# Sequence edits at a nanobody interface with a putative Rubrivivax N-acetyltransferase

Target sequence: MPDRAPLLATRPATEQDLPWLALLRHGPDAAPPDGEALAALRVLLDGGAIVLVDGLPGGLLRVHRGSRDWAIQQVQLLPQYRRAGIGSRLIAEVLAEARRDGARVSLSVLKTNPALSLYERLGFTITAECENGYSMRAV

Starting nanobody (VHH): EVQLVESGGGLVQAGGSLGLSCSASGLSYFNPESGWYRQAPGKQREFVARIFFPDNTNYADTVKGRFTISRDNAKNTVYLQMNSLKPEDTAVYYCSSNVDLGDYYWGQGTLVTVSS

This is the structural model for those sequences.
Amino acid sequence: MPDRAPLLATRPATEQDLPWLALLRHGPDAAPPDGEALAALRVLLDGGAIVLVDGLPGGLLRVHRGSRDWAIQQVQLLPQYRRAGIGSRLIAEVLAEARRDGARVSLSVLKTNPALSLYERLGFTITAECENGYSMRAV
Amino acid sequence: EVQLVESGGGLVQAGGSLGLSCSASGLSYFNPESGWYRQAPGKQREFVARIFFPDNTNYADTVKGRFTISRDNAKNTVYLQMNSLKPEDTAVYYCSSNVDLGDYYWGQGTLVTVSS
Repeated sequence: MPDRAPLLATRPATEQDLPWLALLRHGPDAAPPDGEALAALRVLLDGGAIVLVDGLPGGLLRVHRGSRDWAIQQVQLLPQYRRAGIGSRLIAEVLAEARRDGARVSLSVLKTNPALSLYERLGFTITAECENGYSMRAV
Repeated sequence: EVQLVESGGGLVQAGGSLGLSCSASGLSYFNPESGWYRQAPGKQREFVARIFFPDNTNYADTVKGRFTISRDNAKNTVYLQMNSLKPEDTAVYYCSSNVDLGDYYWGQGTLVTVSS
């Protein structure tokens, strides 16, 4: 079988994506969100982008883009996409964009999260620690 | 299971001050982004303030200079100090936090009523 990496793109999330975002967060069998659940989902539009995997919605990437300090708020993928290196490619693209803008990027990770070593390989270093997690930053 | 619990809401006169707090239960830490949002009856939930660990803050324009977000990592608590309150600040205030990379958690909200 060909081993081609999938094509990745992002596009801004919009109100029209809220039903899909509910499925991403709660699974395909979840009841349709009510008014309070919709209000909570709408905040995902702030800095939110739909991740397209070979043209199909596959995840959510949320990034707060301050003037010199960006923060990755969420990287959430459908289960079938969590093993293909897609998360690391998305983060690498955020880092490249931030470098072009002269911004540094931070994120948080649980100490037990296996992605910690991946973030270190992408150039993140630990800048703060609490009981169960790290804040990390890349330039 | 993570639960966020807001407290400190109540009735206050215009021009007054009120402090809100948000503490986590079920987990022993707040991590890297915590924030406050508010929702008035019949309106969409709107951003108020957020704090990125360790102390980077960001505010909605409508509250800049009047509200201050802060955190106490030892207590796993995030605070919102609200000064110079106006009737248009009346809303249910919700705290949010991501306690790991991925999902955000929300409290059930605390009502703030600012009377003229």

The site on the target, a putative N-acetyltransferase from Rubrivivax, comprised several strands and neighboring helices. The binder's CDR loops lay mainly over the strands, around target Gln73 and Ser108, while its framework met the helix spanning target Glu36 to Val43. Numbering is sequential along each chain and follows no antibody scheme.

The structures, and each edit's effect on binding, were computed rather than measured. Each trial edited the current lead, the best binder up to that point, and its edits were discarded unless stated otherwise.

## CDR1 and CDR2 over the strands

Trial 1, F52V with N56F in CDR2, was predicted to impair binding. Binder Phe52 had rested against target His64, Ala71 and Gln73, whereas Asn56 only grazed target Arg137. The variant could not be placed reliably. Valine may have been too small to cover the same surface, but the edits were not separated.

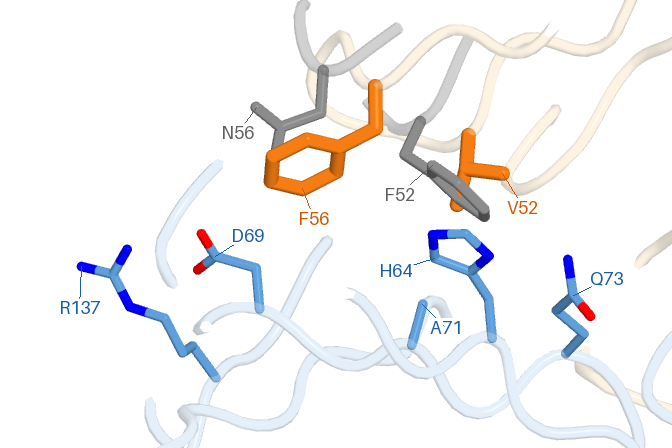
F52V and N56F with target His64, Asp69, Ala71, Gln73 and Arg137, showing old side chains in gray, new ones in orange and target residues in blue. Here and below, any dashes link polar atoms that lie close in one sampled model; the text goes by what most predictions agree on, which may be fewer bonds.

In trial 2, F30L and E33N in CDR1 were computed to be unfavorable. Binder Phe30 had only brushed target Cys130, but Glu33 had lain against target Gln73 and hydrogen-bonded to it. No dependable pose emerged, so it remained a conjecture that the shorter, neutral asparagine could not keep that bond.

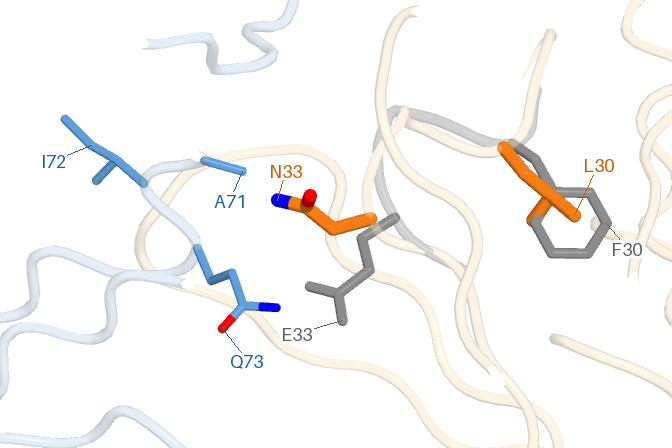
F30L and E33N with target Ala71, Ile72 and Gln73.

## The CDR loops across the site

Trial 3 combined P54G and N56F in CDR2 with Y104L in CDR3, and the modelled interaction became much stronger. Position 54 had no persistent contact before or after. Binder Phe56 now lay against target Asp69, and Leu104 kept the backbone hydrogen bond to target Arg25 while meeting Leu44 instead of Gln74, a plausible hydrophobic match.

Nearby, binder Asp100 gained contact with target Asn113, binder Leu101 met target Gln73, and binder Asp103 formed a salt bridge with target Arg25, although binder Arg50 lost its hydrogen bond to target His64. CDR3 appeared better seated, but no single edit could be credited. All three were carried forward.

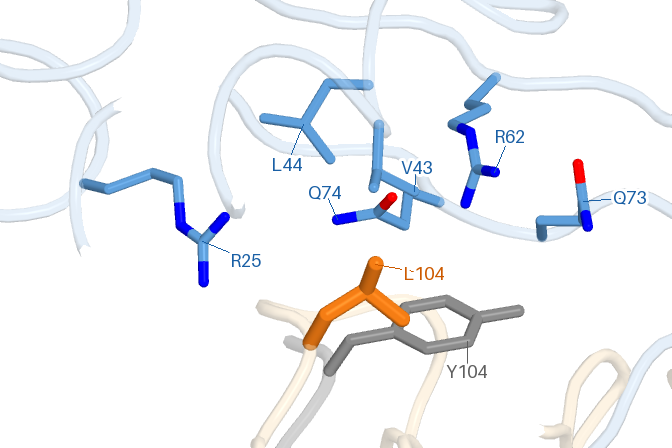
Y104L with target Arg25, Val43, Leu44 and Gln74.

F30Y and P32R, the CDR1 edits of trial 4, were predicted to weaken binding greatly. Binder Phe30 had contacted target Cys130, whereas Tyr30 merely skimmed Glu131 and Asn132. Binder Arg32 found no lasting partner to replace proline's contact with target Ser108. The binder also lost its Arg50 salt bridge to target Asp46 and its Phe52 contact with target His64, though its Phe56 reached target Ser106. The bulkier side chains may have displaced the loops.

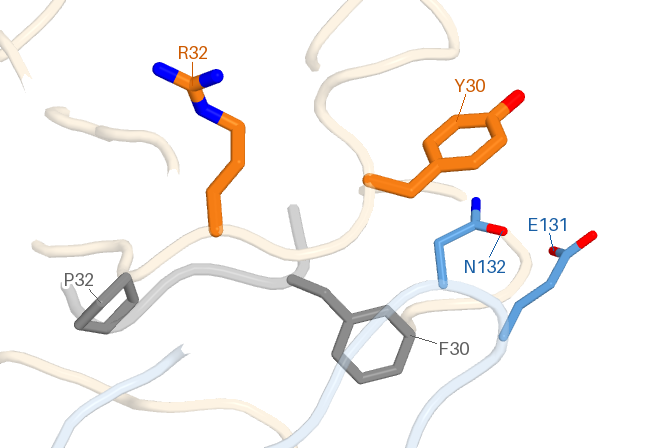
F30Y and P32R with target Glu131 and Asn132, the old binder laid onto the new pose.

Trial 5 paired F52L in CDR2 with L101Y in CDR3 and was far less likely to bind, by the model. Binder Phe52 had covered target His64 and Ala71. Binder Leu101 had lain along target Ile72 to Val75, with a backbone-to-backbone hydrogen bond to Val75. Tyrosine may have been too large for that close fit, although the variant's placement was uncertain and F52L could also have contributed.

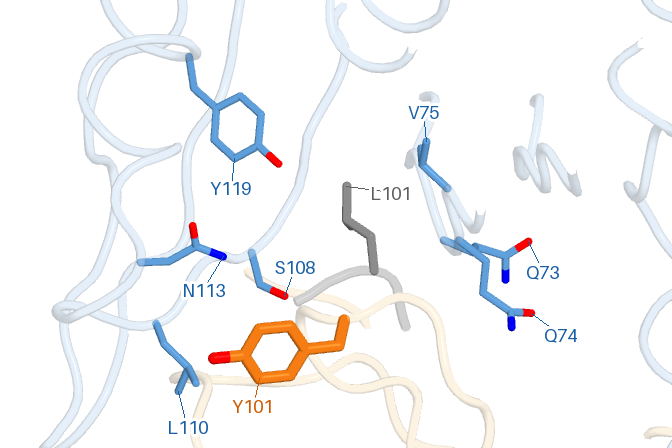
L101Y with target Gln73, Gln74, Val75 and Tyr119, the variant laid onto the earlier design's pose.

In trial 6, R50K and D55R in CDR2 with D100F in CDR3 were computed to be strongly unfavorable. Binder Arg50 had formed a salt bridge with target Asp46, while Asp55 had no regular partner. Binder Asp100 had nestled against target Val109, Leu110 and Asn113, hydrogen-bonding to Asn113 and the Leu110 backbone. A phenyl ring cannot form such bonds, a possible explanation that no reliable structure was available to confirm.

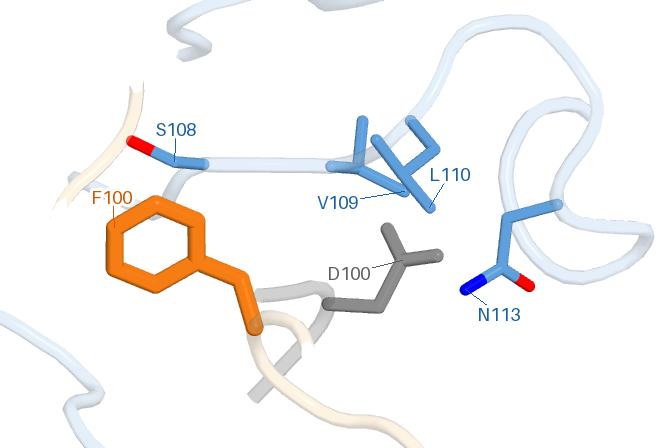
D100F with target Ser108, Val109, Leu110 and Asn113.

With F53Y and D55G in CDR2, trial 7 gave a weaker modelled interaction. Binder Tyr53 kept phenylalanine's contact with target Ser135 and added Cys130, while position 55 still had no stable contact. The contacts did not explain the decline.

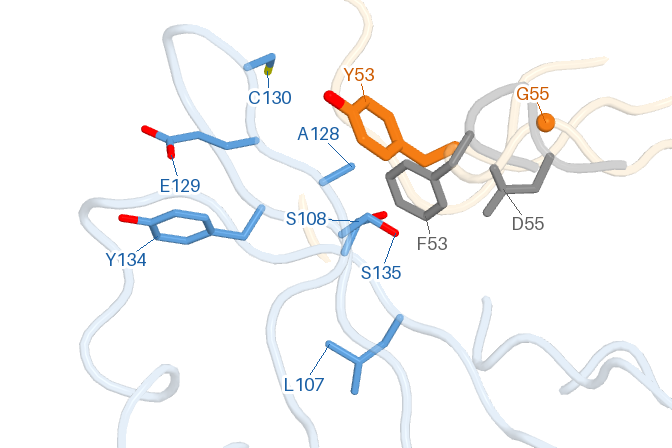
F53Y and D55G with target Ala128, Cys130 and Ser135.

Trial 8, P32N alone in CDR1, was predicted to improve binding. Proline had simply leaned on target Ser108. Asparagine kept that contact and hydrogen-bonded to the serine and to the backbone of target Ile72, Gln73 and Ser108. Its compact amide, both donor and acceptor, probably suited the available polar groups of these strands. Elsewhere, binder Phe56 gained target Ala71 and binder Leu101 lost target Gln73. The variant became the current lead.

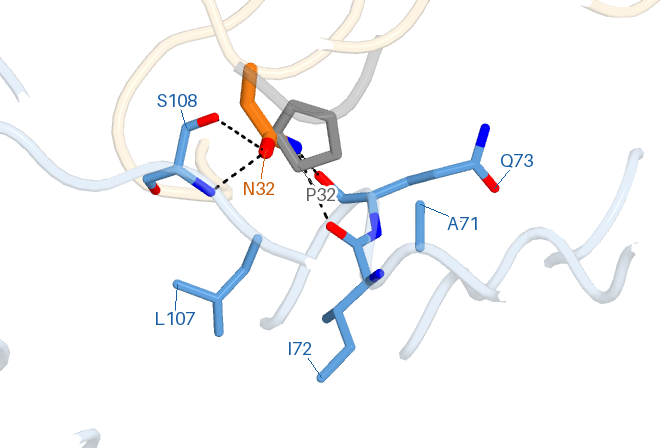
P32N with target Ile72, Gln73 and Ser108.

## CDR3 and the surrounding contacts

S28L in CDR1 and L101E in CDR3, tested in trial 9, were predicted to impair binding severely. Binder Ser28 had made only glancing contact with target Asn132, whereas Leu101 had fitted among target Ile72, Gln74 and Leu107 and bonded to the Val75 backbone. The variant had no well-defined pose. A charge in this partly hydrophobic space seemed the likelier cause, though it was not isolated.

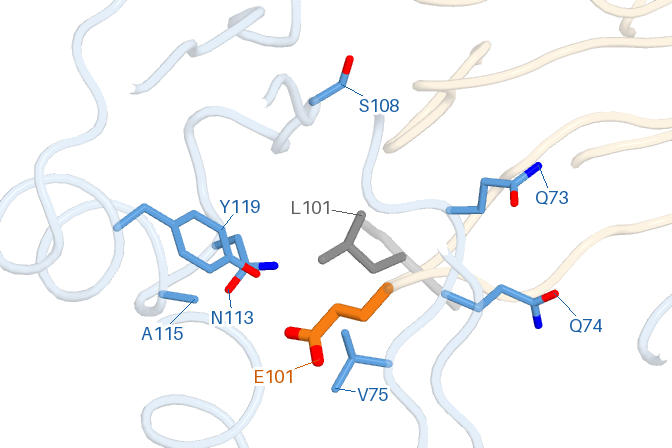
L101E with target Gln74, Val75, Asn113 and Tyr119, the variant laid onto the earlier design's pose.

Trial 10 introduced S28N and L104W, and the modelled interaction became much weaker. In the current lead, binder Ser28 lay at the fringe by target Asn132, and Leu104 bonded through its backbone to target Arg25. Tryptophan's bulk may have disturbed CDR3, but the new contacts could not be determined.

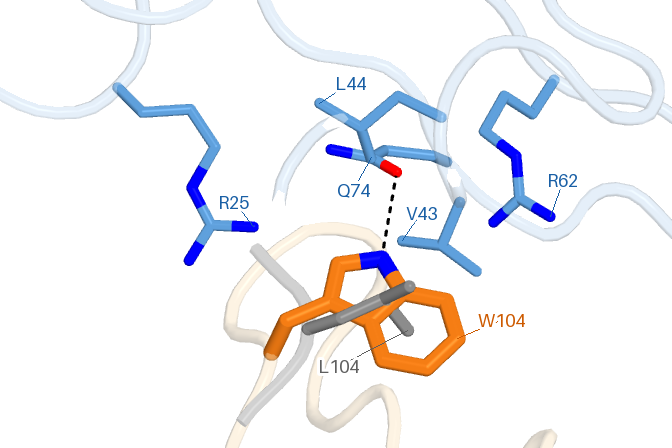
L104W with target Arg25, Val43, Leu44, Arg62 and Gln74.

The single CDR2 edit of trial 11, R50F, was computed to be highly unfavorable. Binder Arg50 had paired with target Asp46 despite lying near the like-charged Arg62. With phenylalanine, the binder adopted a different pose in which the ring met target Arg121. The salt bridge therefore probably helped to orient the nanobody.

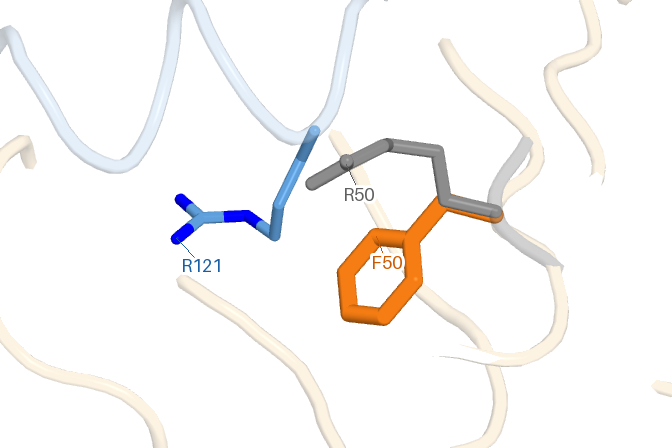
R50F with target Arg121, the old binder laid onto the new pose.

Trial 12 combined Y29F in CDR1 with the reversions F56N and L104Y, leaving the design much less likely to bind, by the model. Binder Tyr29 had lightly touched target Leu110 and Asn132, Phe56 had covered target Asp69 and Ala71, and Leu104 had bonded to target Arg25. No trustworthy complex resulted. The outcome was consistent with a benefit from Phe56, Leu104 or both, without excluding a cost from Y29F.

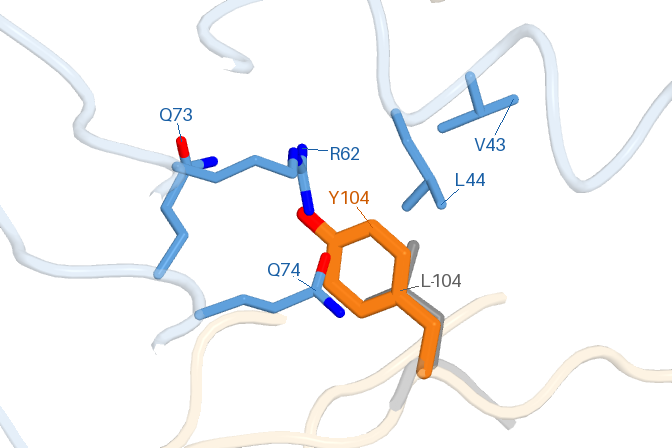
L104Y with target Val43, Leu44, Arg62 and Gln74, the variant laid onto the earlier design's pose.

In trial 13, D100H was predicted to weaken binding sharply. Binder Asp100 had hydrogen-bonded to target Asn113 and the Leu110 backbone, and the histidine variant could not be positioned with confidence. Together with trial 6, this suggested that the site favored a compact carboxylate acceptor over a ring.

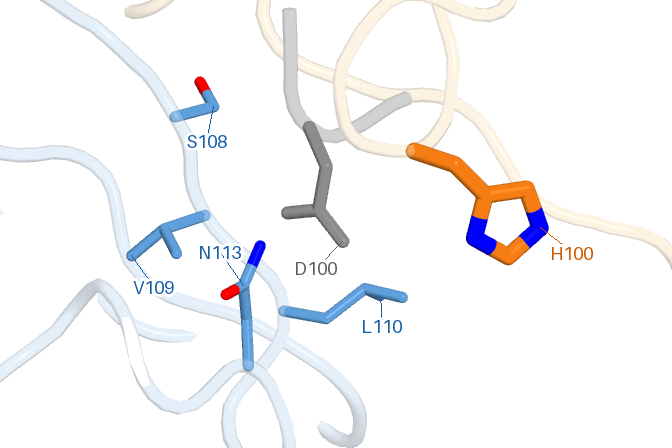
D100H with target Val109, Leu110 and Asn113, the variant laid onto the earlier design's pose.

L104K, alone in trial 14, made the modelled interaction far weaker. The variant's binding mode was unresolved. Lysine could in principle have kept leucine's backbone bond to target Arg25, so that contact did not explain the loss. A positive charge may have been poorly accommodated near target Val43, Leu44 and Arg62.

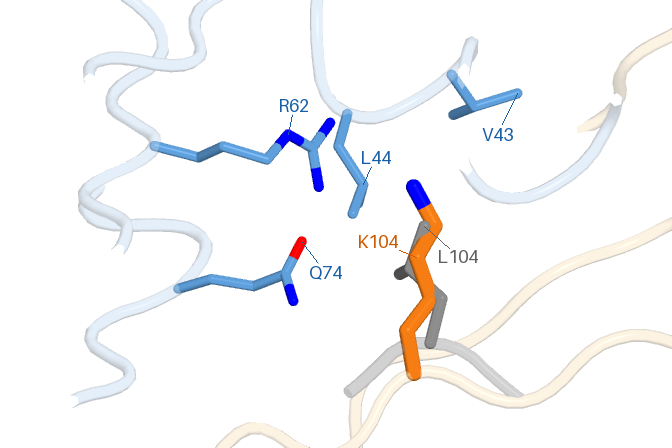
L104K with target Val43, Leu44, Arg62 and Gln74, the variant laid onto the earlier design's pose.

Trial 15, D103F in CDR3, was computed to be very unfavorable. Phenylalanine still lay against target Arg25 but lacked aspartate's salt bridge to it and hydrogen bond to target Gln76. Binder Asn32 also lost its bond to the target Gln73 backbone, Phe56 left target Ala71, and framework Tyr94 lost its bond to target Glu36. Asp103 thus appeared to steady the wider interface.

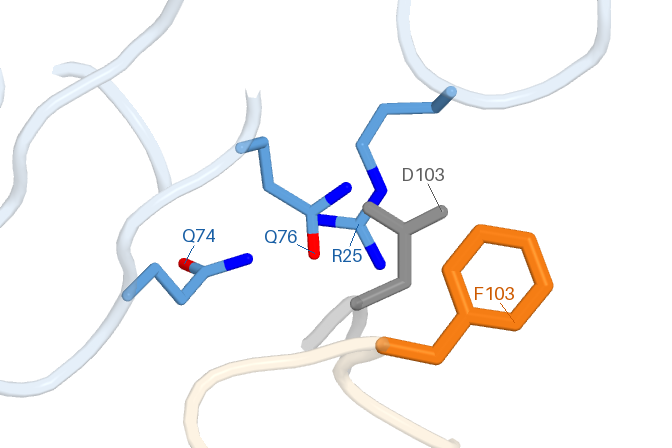
D103F with target Arg25, Gln74 and Gln76.

## CDR1 and CDR2 around target Ser108

In trial 16, N31L in CDR1 and F53P in CDR2 were predicted to strengthen binding. Position 31 only brushed target Ser108 with either residue. Binder Phe53 had contacted target Ala128 and Ser135, whereas Pro53 sat against target Leu107 and Ser108. That shift pointed to proline fitting this strand closely, though the edits were not separated. Both entered the current lead.

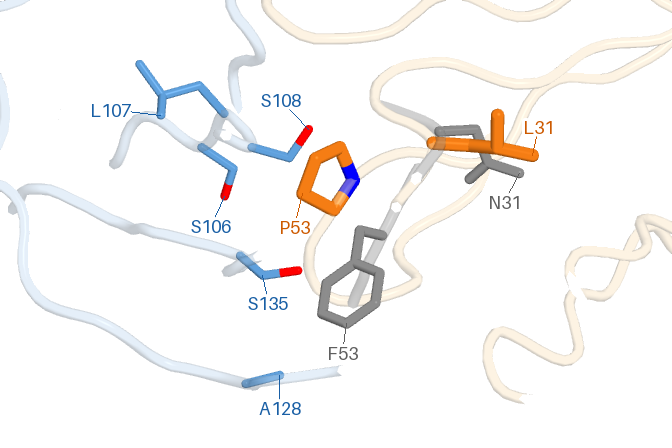
F53P and N31L with target Leu107, Ser108, Ala128 and Ser135.

F30G in trial 17 left predicted binding essentially unchanged. The ring of binder Phe30 had touched target Ser108, Cys130, Gly133 and Tyr134. Glycine instead made a backbone hydrogen bond to Ser108, and binder Tyr29 gained contact with target Cys130 and Glu131, which may have offset the missing ring. The current lead retained Phe30.

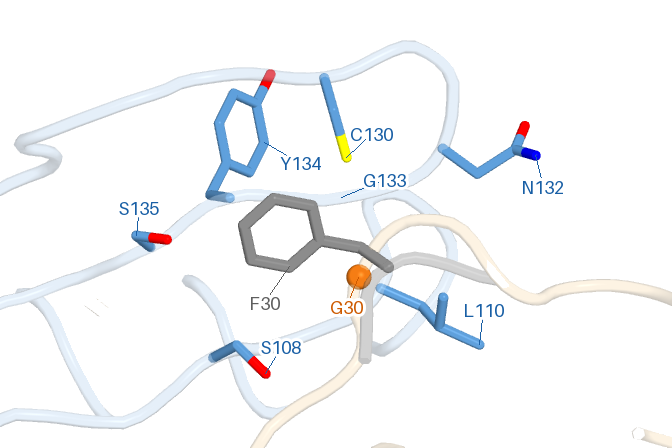
F30G with target Ser108, Cys130, Gly133 and Tyr134.

Trial 18, P53Y, was predicted to impair binding. Tyrosine exchanged proline's contacts with target Leu107 and Ser108 for Ala128 and Ser135, and binder Phe56 lost target Ala71. As in trial 16, the compact proline appeared to suit this position better than an aromatic ring.

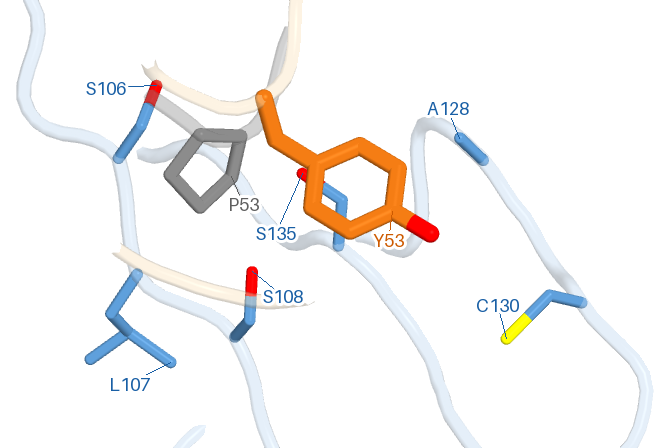
P53Y with target Leu107, Ser108, Ala128 and Ser135.

## The whole interface

The best design came from trial 16 and carried N31L, P32N, F53P, P54G, N56F and Y104L. Its interface was confidently modelled, and it was predicted to bind far better than the starting nanobody.

Final sequence: EVQLVESGGGLVQAGGSLGLSCSASGLSYFLNESGWYRQAPGKQREFVARIFPGDFTNYADTVKGRFTISRDNAKNTVYLQMNSLKPEDTAVYYCSSNVDLGDLYWGQGTLVTVSS

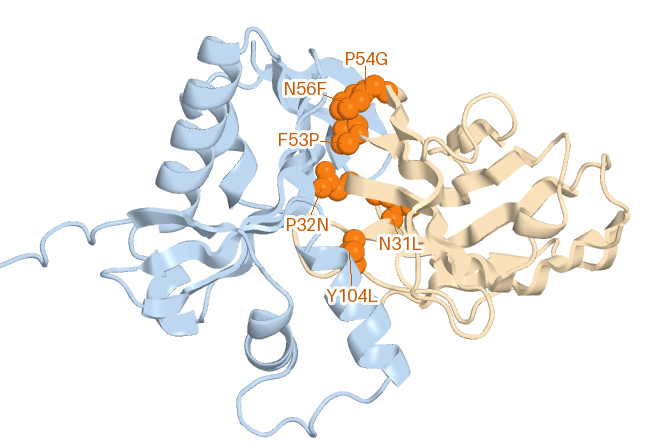
The whole final complex, with the target in pale blue, the binder in pale orange and side chains that differ from the start as orange spheres.

The predictions favored a binder that hydrogen-bonded to the target's strands and paired with nearby charges. Single edits gave the clearest evidence: a small amide at binder position 32 for the target backbone, aspartate at 100 for target Leu110 and Asn113, aspartate at 103 for target Arg25 and Gln76, and arginine at 50 for target Asp46. They also favored proline over tyrosine at 53 and leucine over lysine at 104.

Combined edits gave less direct support for glutamate at binder position 33, phenylalanine at 52 and 56, and leucine at 101. Framework Tyr37, Gln44, Arg45 and Trp106 met the target helix but were not tested, while position 30 tolerated glycine. The predictions argued against rings at 50, 100 and 103 and positive charge at 104 and, more tentatively, against arginine at 32, negative charge at 101 and large aromatics at 101 or 104.